# Designing a minibinder for a DUF6483 family protein

The target is a DUF6483 family protein from Eubacteriales, or possibly one domain of it. Its site consists of a helix bearing both hydrophobic and charged side chains, with a neighbouring strand and loops.

Target sequence: MGLFYKQKQDKFLDFESLSGDDMIYIVLKKLVAEGKFNEGENFLFEEAKKNITPRVFNIGTWFYETLNEKEDEELLKANFTREEIEDGLKDFKKIFKAMNK

Starting binder, 90 residues: SEKEEIIKKILELAEELLELGKQGKGKYKVFVEITKDGEEVLRVIEEDKDGNIIMQVVMSIDEILNKKSVKKLKKIEKLLKLLIELIQIQ

Here is the predicted structure of the unmutated complex.
């Protein structure tokens, strides 16, 4: 799923179709690379409340999986904990289940 | 004109991305290619360490030069700036 395409496929993605959910992903990648995990989580929840799509759900799952792969020291520097990763993912999933009903 | 100024900025950002792609190893590939239809495109690819594509952004140079509105060109400019910043952090 996601962005996997055959390398030699002759496809062009329209910027309008690409810029929505893919902009969210790029912003989150930048925030994670900067060590701004709390800001990334806040941005993710804000966007998830506005745009309930499978793409945004997958982006959020990627976000928490990526944070979980970080070392404890990196999380601590960002004022983030493993418990916040678990709780954040749980709350994130609730947003999608509650709004889908 | 405002459109011409934004197009000039976009082309400058595209050149900066291309230079970053040459300097960076492994994770990001940035290049211009010609498609089967003869269209010139800027392509930005993020790969994992095994060479699998994680992310790909494709922008038509022809559409930027000839077809996009000022509003859409400003979105393209914002996206290019974000990509440059992202690659420089890595």
């Amino acid at each position: 799923m996601g962005l996997f395409y055959k390398q030699k496929q002759d496809k062009f993605l329209d910027f309008e179709s690409l810029s929505g959910d893919d902009m969210i992903y790029i912003v989150l990648k930048k925030l994670v690379a900067e060590g701004k995990f709390n800001e990334g989580e806040n941005f993710l929840f804000e966007e998830a409340k506005k745009n309930i799509t499978p793409r945004v759900f997958n982006i959020g799952t990627w976000f928490y999986e990526t944070l979980n792969e970080k070392e404890d020291e990196e999380l601590l520097k960002a004022n983030f904990t493993r418990e916040e990763i678990e709780d954040g993912l749980k709350d994130f999933k609730k947003i999608f289940k509650a709004m889908n009903k | 004109s405002e459109k011409e100024e934004i197009i000039k900025k976009i082309l400058e950002l595209a050149e900066e991305l291309l230079e970053l792609g040459k300097q960076g190893k492994g994770k990001y590939k940035v290049f211009v290619e010609i498609t089967k239809d003869g269209e010139e495109v800027l392509r930005v690819i993020e790969e994992d360490k095994d060479g699998n594509i994680i992310m790909q952004v494709v922008m038509s140079i022809d559409e930027i030069l000839n077809k996009k509105s000022v509003k859409k060109l400003k979105k393209i400019e914002k996206l290019l700036k974000l990509l440059i910043e992202l690659i420089q952090i890595q």

All structures and binding outcomes here are computed, not measured. Each trial makes substitutions in the current lead, the best binder so far, and is compared with it. Substitutions carry forward only when a variant becomes the current lead.

## The face against the target helix

Trial 1. Can I order M to F at position 55 and I to M at position 89 without worrying about losing binding?

Result: No, predicted binding drops. Binder M55, on strand 3, rests against target Y25, I26 and K29, while binder I89, on helix 3, meets target A33 and E34. The variant cannot be placed reliably, so its contacts offer no explanation.

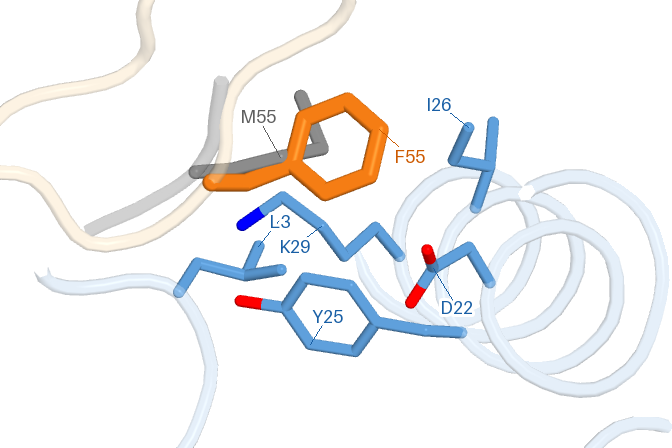
M to F at position 55 is overlaid on the earlier pose near target Y25, I26 and K29, with the old side chain gray, the new orange and target residues blue. Only one of the repeated predictions is pictured each time, with dashes for its possible hydrogen bonds; some don't hold up in repeat predictions, and the text doesn't count them.

Trial 2. Do V to I at position 57 and I to M at position 89 impair binding?

Result: Yes, predicted binding is impaired. Binder V57 only grazes target L18, whereas binder I89 sits against target A33 and E34. Flexible methionine may fit there less well, but no dependable pose emerges, and either substitution could be responsible.

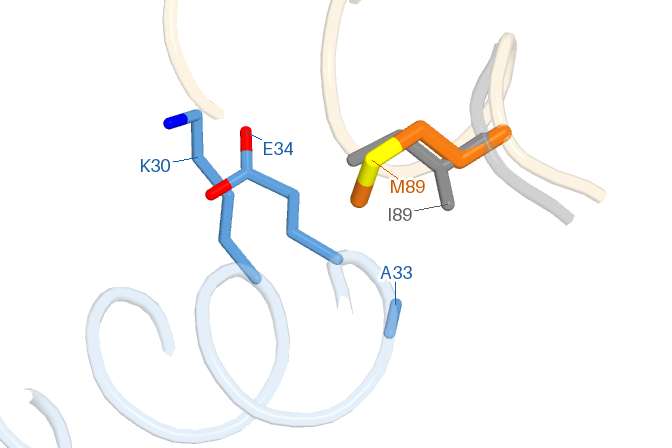
I to M at position 89, overlaid on the earlier pose, with target K30, A33 and E34.

Trial 3. Does the variant with E to Y at position 47 and L to M at position 82 bind more tightly than the current lead?

Result: No; predicted binding is far weaker. Binder E47 has no lasting target contact, but binder L82 lies against target M23 and I26. Disturbed hydrophobic packing is a plausible cause, though the variant's placement is uncertain.

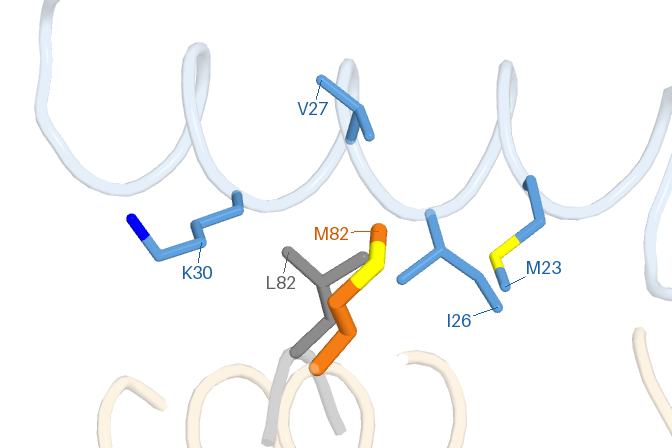
L to M at position 82, with target M23, I26 and V27.

## Strand 3 and helix 3

Trial 4. Is I to V at position 54 with V to I at position 57 a gain, a loss or neutral?

Result: A predicted gain, making this the current lead. Light contacts move from target Y25 to K29 for binder position 54, and from target L18 to L13 and I26 for position 57. The binder shifts, bringing its L86 against target K30 and its E63 near the similarly charged target E16. The repositioning may matter more than either small contact.

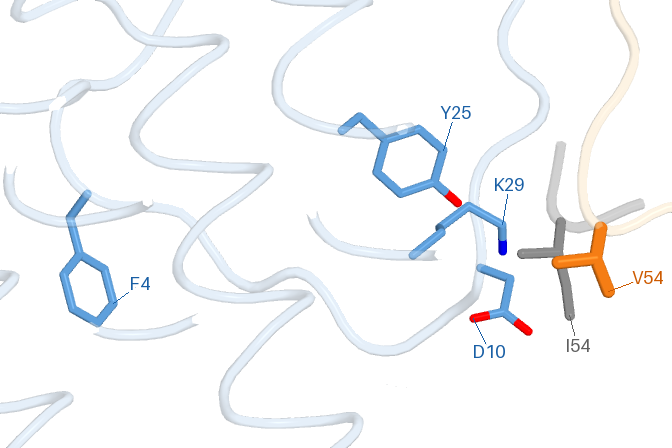
I to V at position 54, with target Y25 and K29.

Trial 5. Keep, cut or indifferent: I to V at position 53, L to M at position 79 and E to D at position 85?

Result: Cut; predicted binding worsens. Binder position 53 still lacks a steady contact, and position 79 trades target L18 for F15. The shorter binder D85 loses the salt bridge to target K30, and binder M55 leaves target K29. These losses may outweigh a new backbone hydrogen bond to target L13 and a salt bridge to target E16.

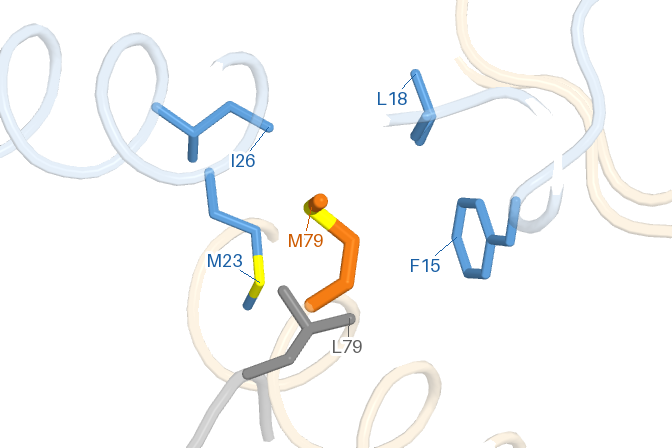
L to M at position 79, with target F15, L18, M23 and I26.

Trial 6. Do E to K at position 15 and L to M at position 79 reduce the binder's hold?

Result: Yes, the predicted hold is reduced. Binder position 15 engages the target with neither side chain. Binder M79 keeps target M23 and I26 but exchanges hydrophobic L18 for charged D22, perhaps a poorer partner, although the charge reversal could also contribute.

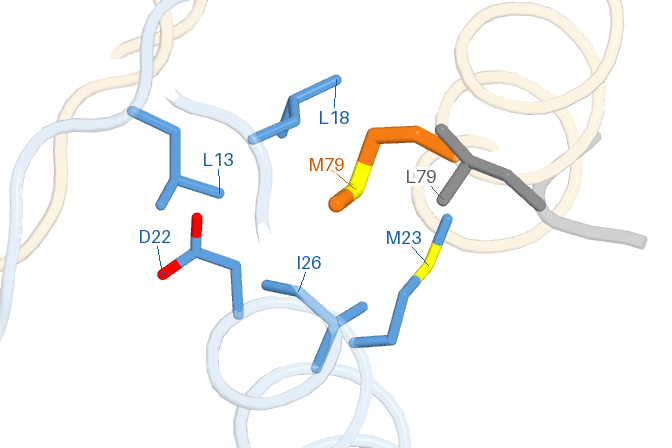
L to M at position 79, with target L18, D22, M23 and I26.

Trial 7. Can I order K to E at position 8, M to F at position 55 and I to M at position 89 without losing binding?

Result: No, binding is expected to drop. Binder position 8 has no steady contact, and position 89 keeps its partners. The pose moves, with binder F55 meeting target D22 instead of K29. The rigid ring may fit awkwardly, but it is never tested alone.

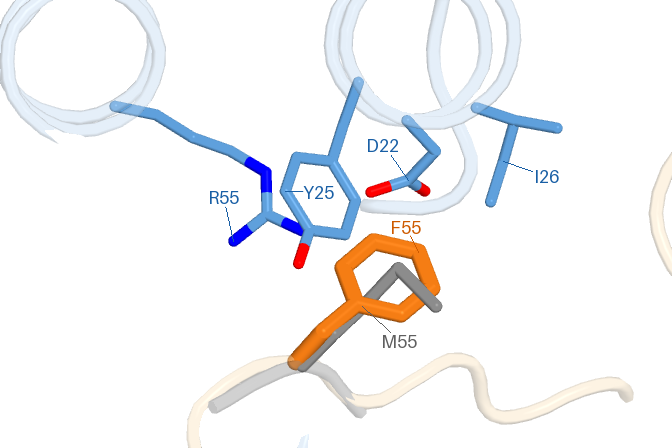
M to F at position 55, with the old binder overlaid on the new pose near target D22, Y25 and I26.

Trial 8. Do I to V at position 53, E to K at position 63 and L to M at position 79 impair binding?

Result: No, predicted binding improves, and this becomes the current lead. Binder K63 lies against target E16, replacing a like-charge pairing, and binder M79 adds target F15 and D22 to L18, M23 and I26. Backbone hydrogen bonds form from binder V53 and Q56 to target K11, and from binder V58 to target L13. Trial 5 shares V53 and M79, so the difference probably lies in gaining K63, retaining E85, or both.

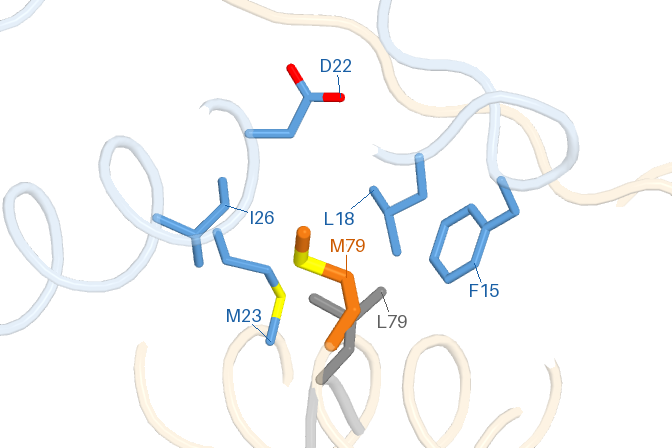
L to M at position 79, with target F15, L18, D22, M23 and I26.

## The strand pairing and the helix beside it

Trial 9. Do Y to R at position 28, I to V at position 57 and E to D at position 85 give tighter binding?

Result: No; modelled binding is much weaker. Binder R28 brings positive charge near target K29, and binder D85 again loses the bridge to target K30. Binder V57 still meets target L13 and F15, so electrostatics is the likelier cause, although contacts with target K11 and I26 also go missing.

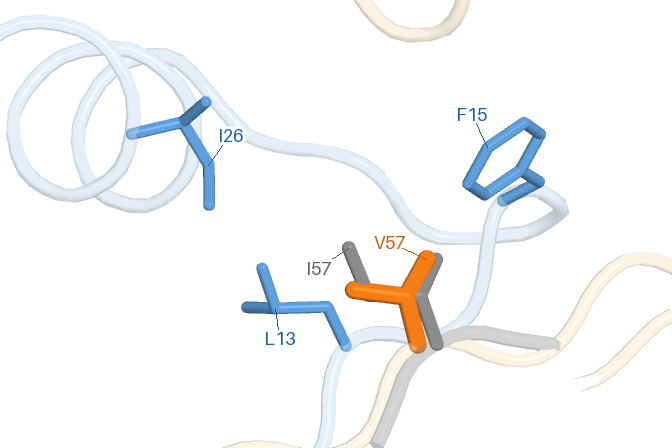
I to V at position 57, with target L13, F15 and I26.

Trial 10. Gain, loss or neutral: Y to F at position 28, V to L at position 58 and M to I at position 59?

Result: A large predicted loss. Binder F28 gives up a faint contact with target K29, while positions 58 and 59 keep their partners. However, binder V53 loses its bond to target K11, and binder M55 leaves target L13 and I26. Even conservative substitutions may unsettle this strand.

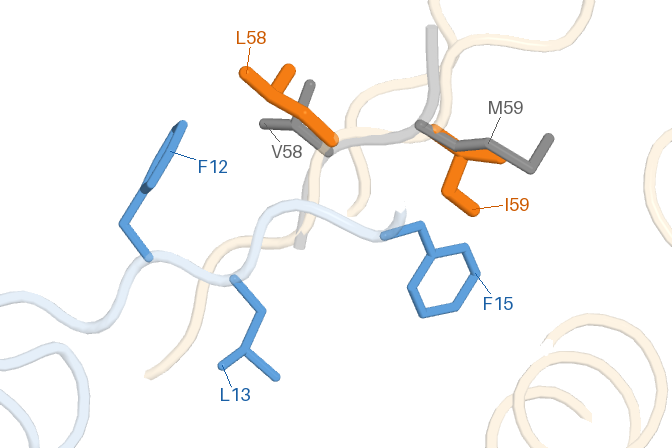
V to L at position 58 and M to I at position 59, with target F12, L13 and F15.

Trial 11. What is the call on K to H at position 78 and L to Q at position 86?

Result: Cut; predicted binding worsens sharply. Binder K78 leans on target M23, and binder L86 on target K29 and K30. The variant has no trustworthy pose. Lysines have long hydrocarbon stems, which may suit leucine better than polar glutamine.

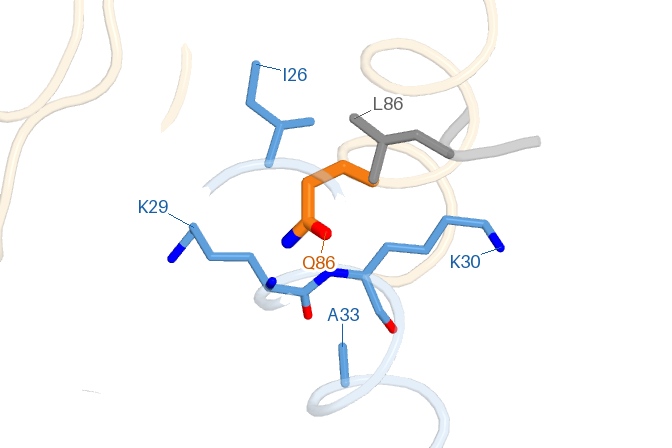
L to Q at position 86, with target K29 and K30.

Trial 12. Do L to Y at position 86 and I to N at position 89 loosen the binder's hold?

Result: Yes, the predicted hold is greatly reduced. Binder L86 and I89 together cover target K29, K30, A33 and E34. A bulky ring and a small polar amide may spoil that cover, though no reliable pose confirms it.

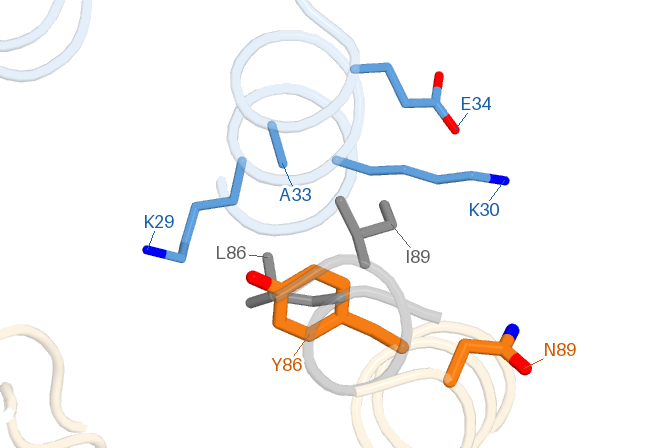
L to Y at position 86 and I to N at position 89, with target K29, K30, A33 and E34.

Trial 13. Can I safely order V to I at position 53, V to I at position 54 and M to L at position 79?

Result: No, predicted binding falls. Binder I53 lacks the bond to target K11, binder I54 adds only a brush with target Y25, and binder L79 loses target F15 and D22. Methionine's reach seems useful in this setting, although trials 5 and 6 show it is no guarantee.

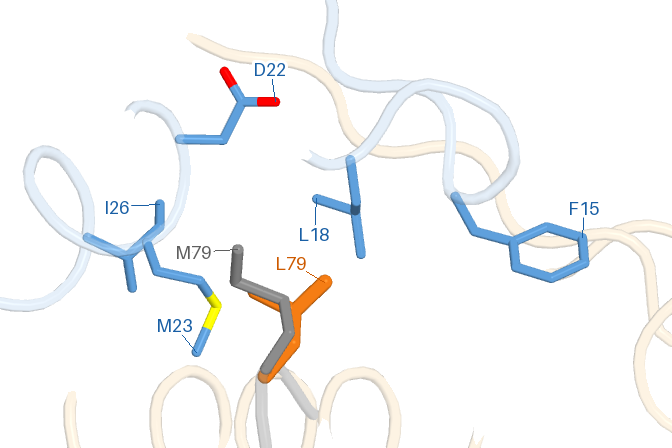
M to L at position 79, with target F15, L18, D22, M23 and I26.

Trial 14. Do R to I at position 43, M to D at position 55 and Q to Y at position 56 impair binding?

Result: Yes, predicted binding is severely impaired. Binder D55 exchanges broad packing for a hydrogen bond to target Y25 and a salt bridge to target K29. The pose changes, binder I43 and Y56 meet target Y5 and F4 respectively, and several backbone bonds disappear. The new contacts apparently cannot replace the packing and strand pairing.

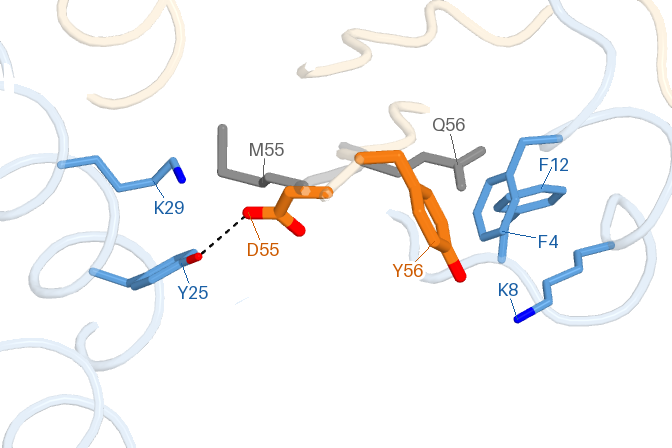
M to D at position 55 and Q to Y at position 56, with the old binder overlaid on the new pose near target F4, F12, Y25 and K29.

## The hydrophobic centre and its rim

Trial 15. Do V to L at position 54 and L to F at position 82 tighten binding?

Result: No; computed binding is far weaker. Binder V54 only skims target K11 and K29, while binder L82 nestles against target I26 and V27. The variant cannot be confidently positioned. Together with trial 3, this suggests position 82 favors leucine's shape, though neither trial isolates it.

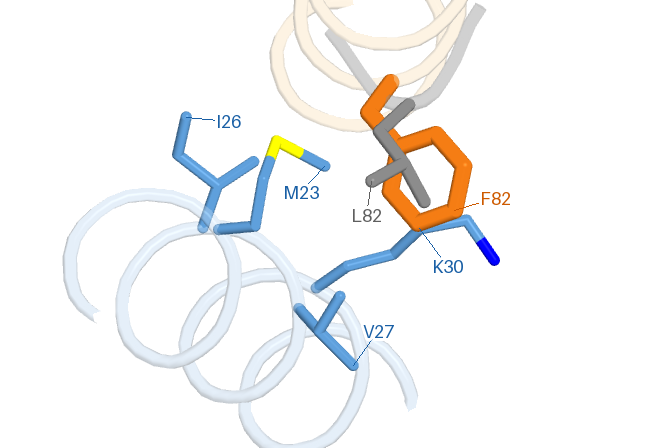
L to F at position 82, with target M23, I26 and V27.

Trial 16. Gain, loss or neutral: Y to R at position 28, Q to I at position 56 and M to D at position 79?

Result: A large predicted loss. No credible pose remains. Binder D79 would put a charge among hydrophobic target residues and beside acidic target D22, probably at a cost. Binder R28 might also repel target K29, and binder I56 might disturb pairing with target K11 and L13.

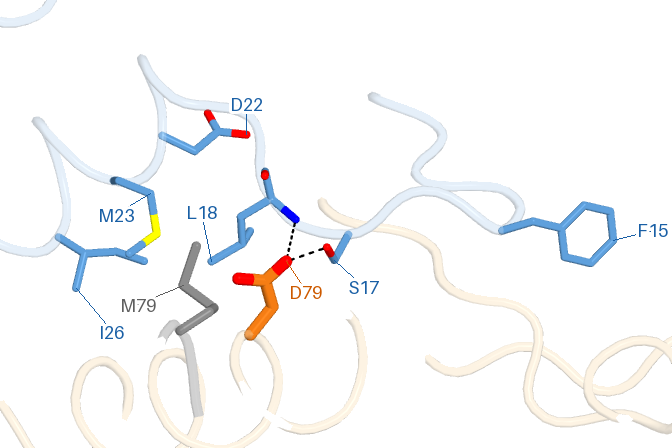
M to D at position 79, with target F15, L18, D22, M23 and I26.

Trial 17. Keep, cut or indifferent: V to G at position 58 and Q to M at position 90?

Result: Cut; predicted binding is much worse. Binder position 90 still just grazes target A33. Binder G58 keeps its backbone bonds but has no side chain to cover target F12, and binder V53 and Q56 lose their bonds to target K11. Glycine's flexibility may loosen the strand.

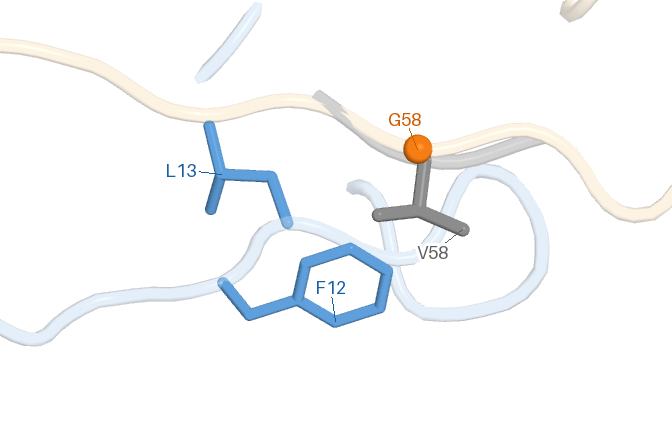
V to G at position 58, with target F12 and L13.

Trial 18. Do S to Y at position 60 and S to D at position 69 reduce the binder's hold?

Result: No, the predicted hold becomes firmer, making this the current lead. Neither serine has a steady target contact. Binder Y60 now brushes target D14, binder D69 remains unengaged, and binder V53 loses its bond to target K11. These contacts do not explain the improvement.

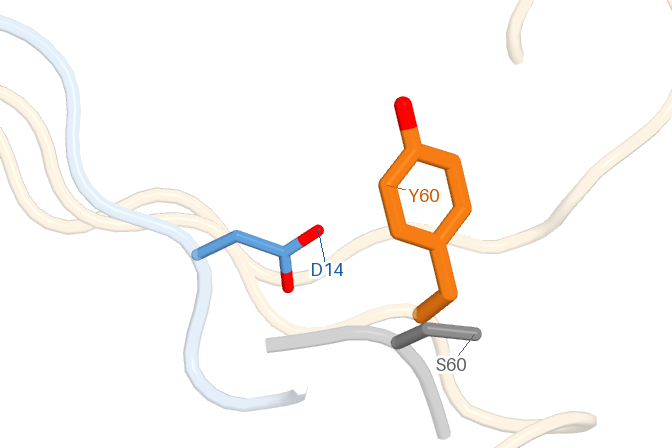
S to Y at position 60, with target D14.

Trial 19. Can I order E to R at position 46 and L to E at position 86 without losing binding?

Result: No, predicted binding drops steeply. Binder E46 forms a salt bridge with target K29, which arginine would likely repel. Binder E86 might attract target K29 and K30 but sacrifices leucine's hydrophobic surface. The variant's pose is too uncertain to separate these effects.

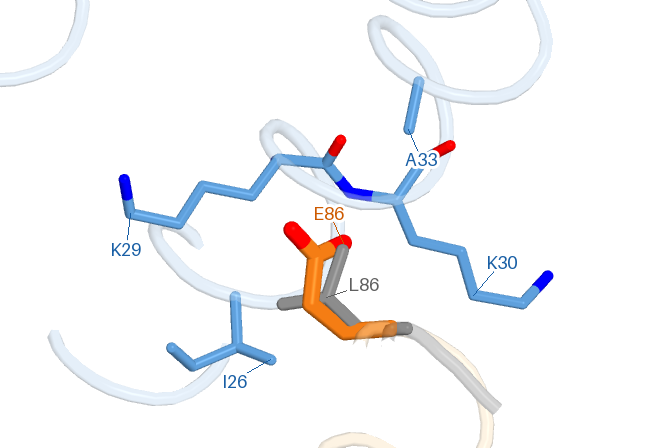
L to E at position 86, overlaid on the earlier pose, with target K29 and K30.

## The whole interface

The best design comes from trial 18, with a confidently modelled interface and far better predicted binding than the start. It carries V54 and I57 from trial 4, V53, K63 and M79 from trial 8, and Y60 and D69 from trial 18.

Final binder: SEKEEIIKKILELAEELLELGKQGKGKYKVFVEITKDGEEVLRVIEEDKDGNVVMQIVMYIDKILNKKDVKKLKKIEKMLKLLIELIQIQ

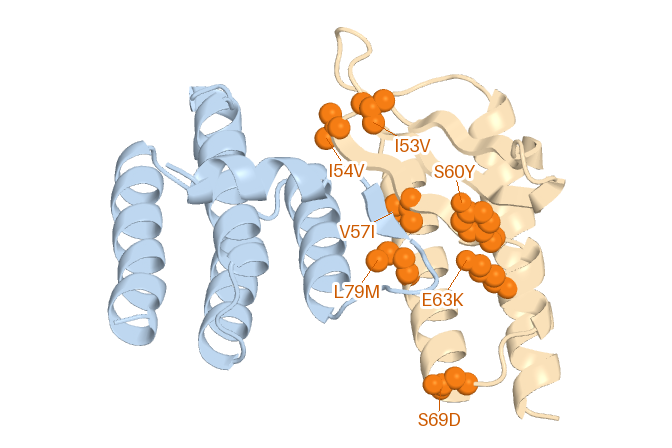
The final complex, with the target pale blue, the binder pale orange and side chains that differ from the start as orange spheres.

Every trial combines substitutions, so preferences at single positions are inferences. The predictions favor a binder strand whose Q56 and V58 pair with the backbone of target K11, L13 and F15, supported by hydrophobic binder M55, I57 and M59. On binder helix 3, they favor M79 reaching between target F15 and the target helix, with aliphatic L82, L83, L86 and I89 along that helix.

Around the rim, they favor complementary charges: binder E46 for target K29, the full glutamate length of binder E85 for target K30, and binder K63 and K67 for target E16. They disfavor positive charge near target K29, glycine at binder position 58, and polar, charged or aromatic replacements at binder positions 55 and 86. Aspartate at position 79 and a change of shape at position 82 or 89 also look best avoided.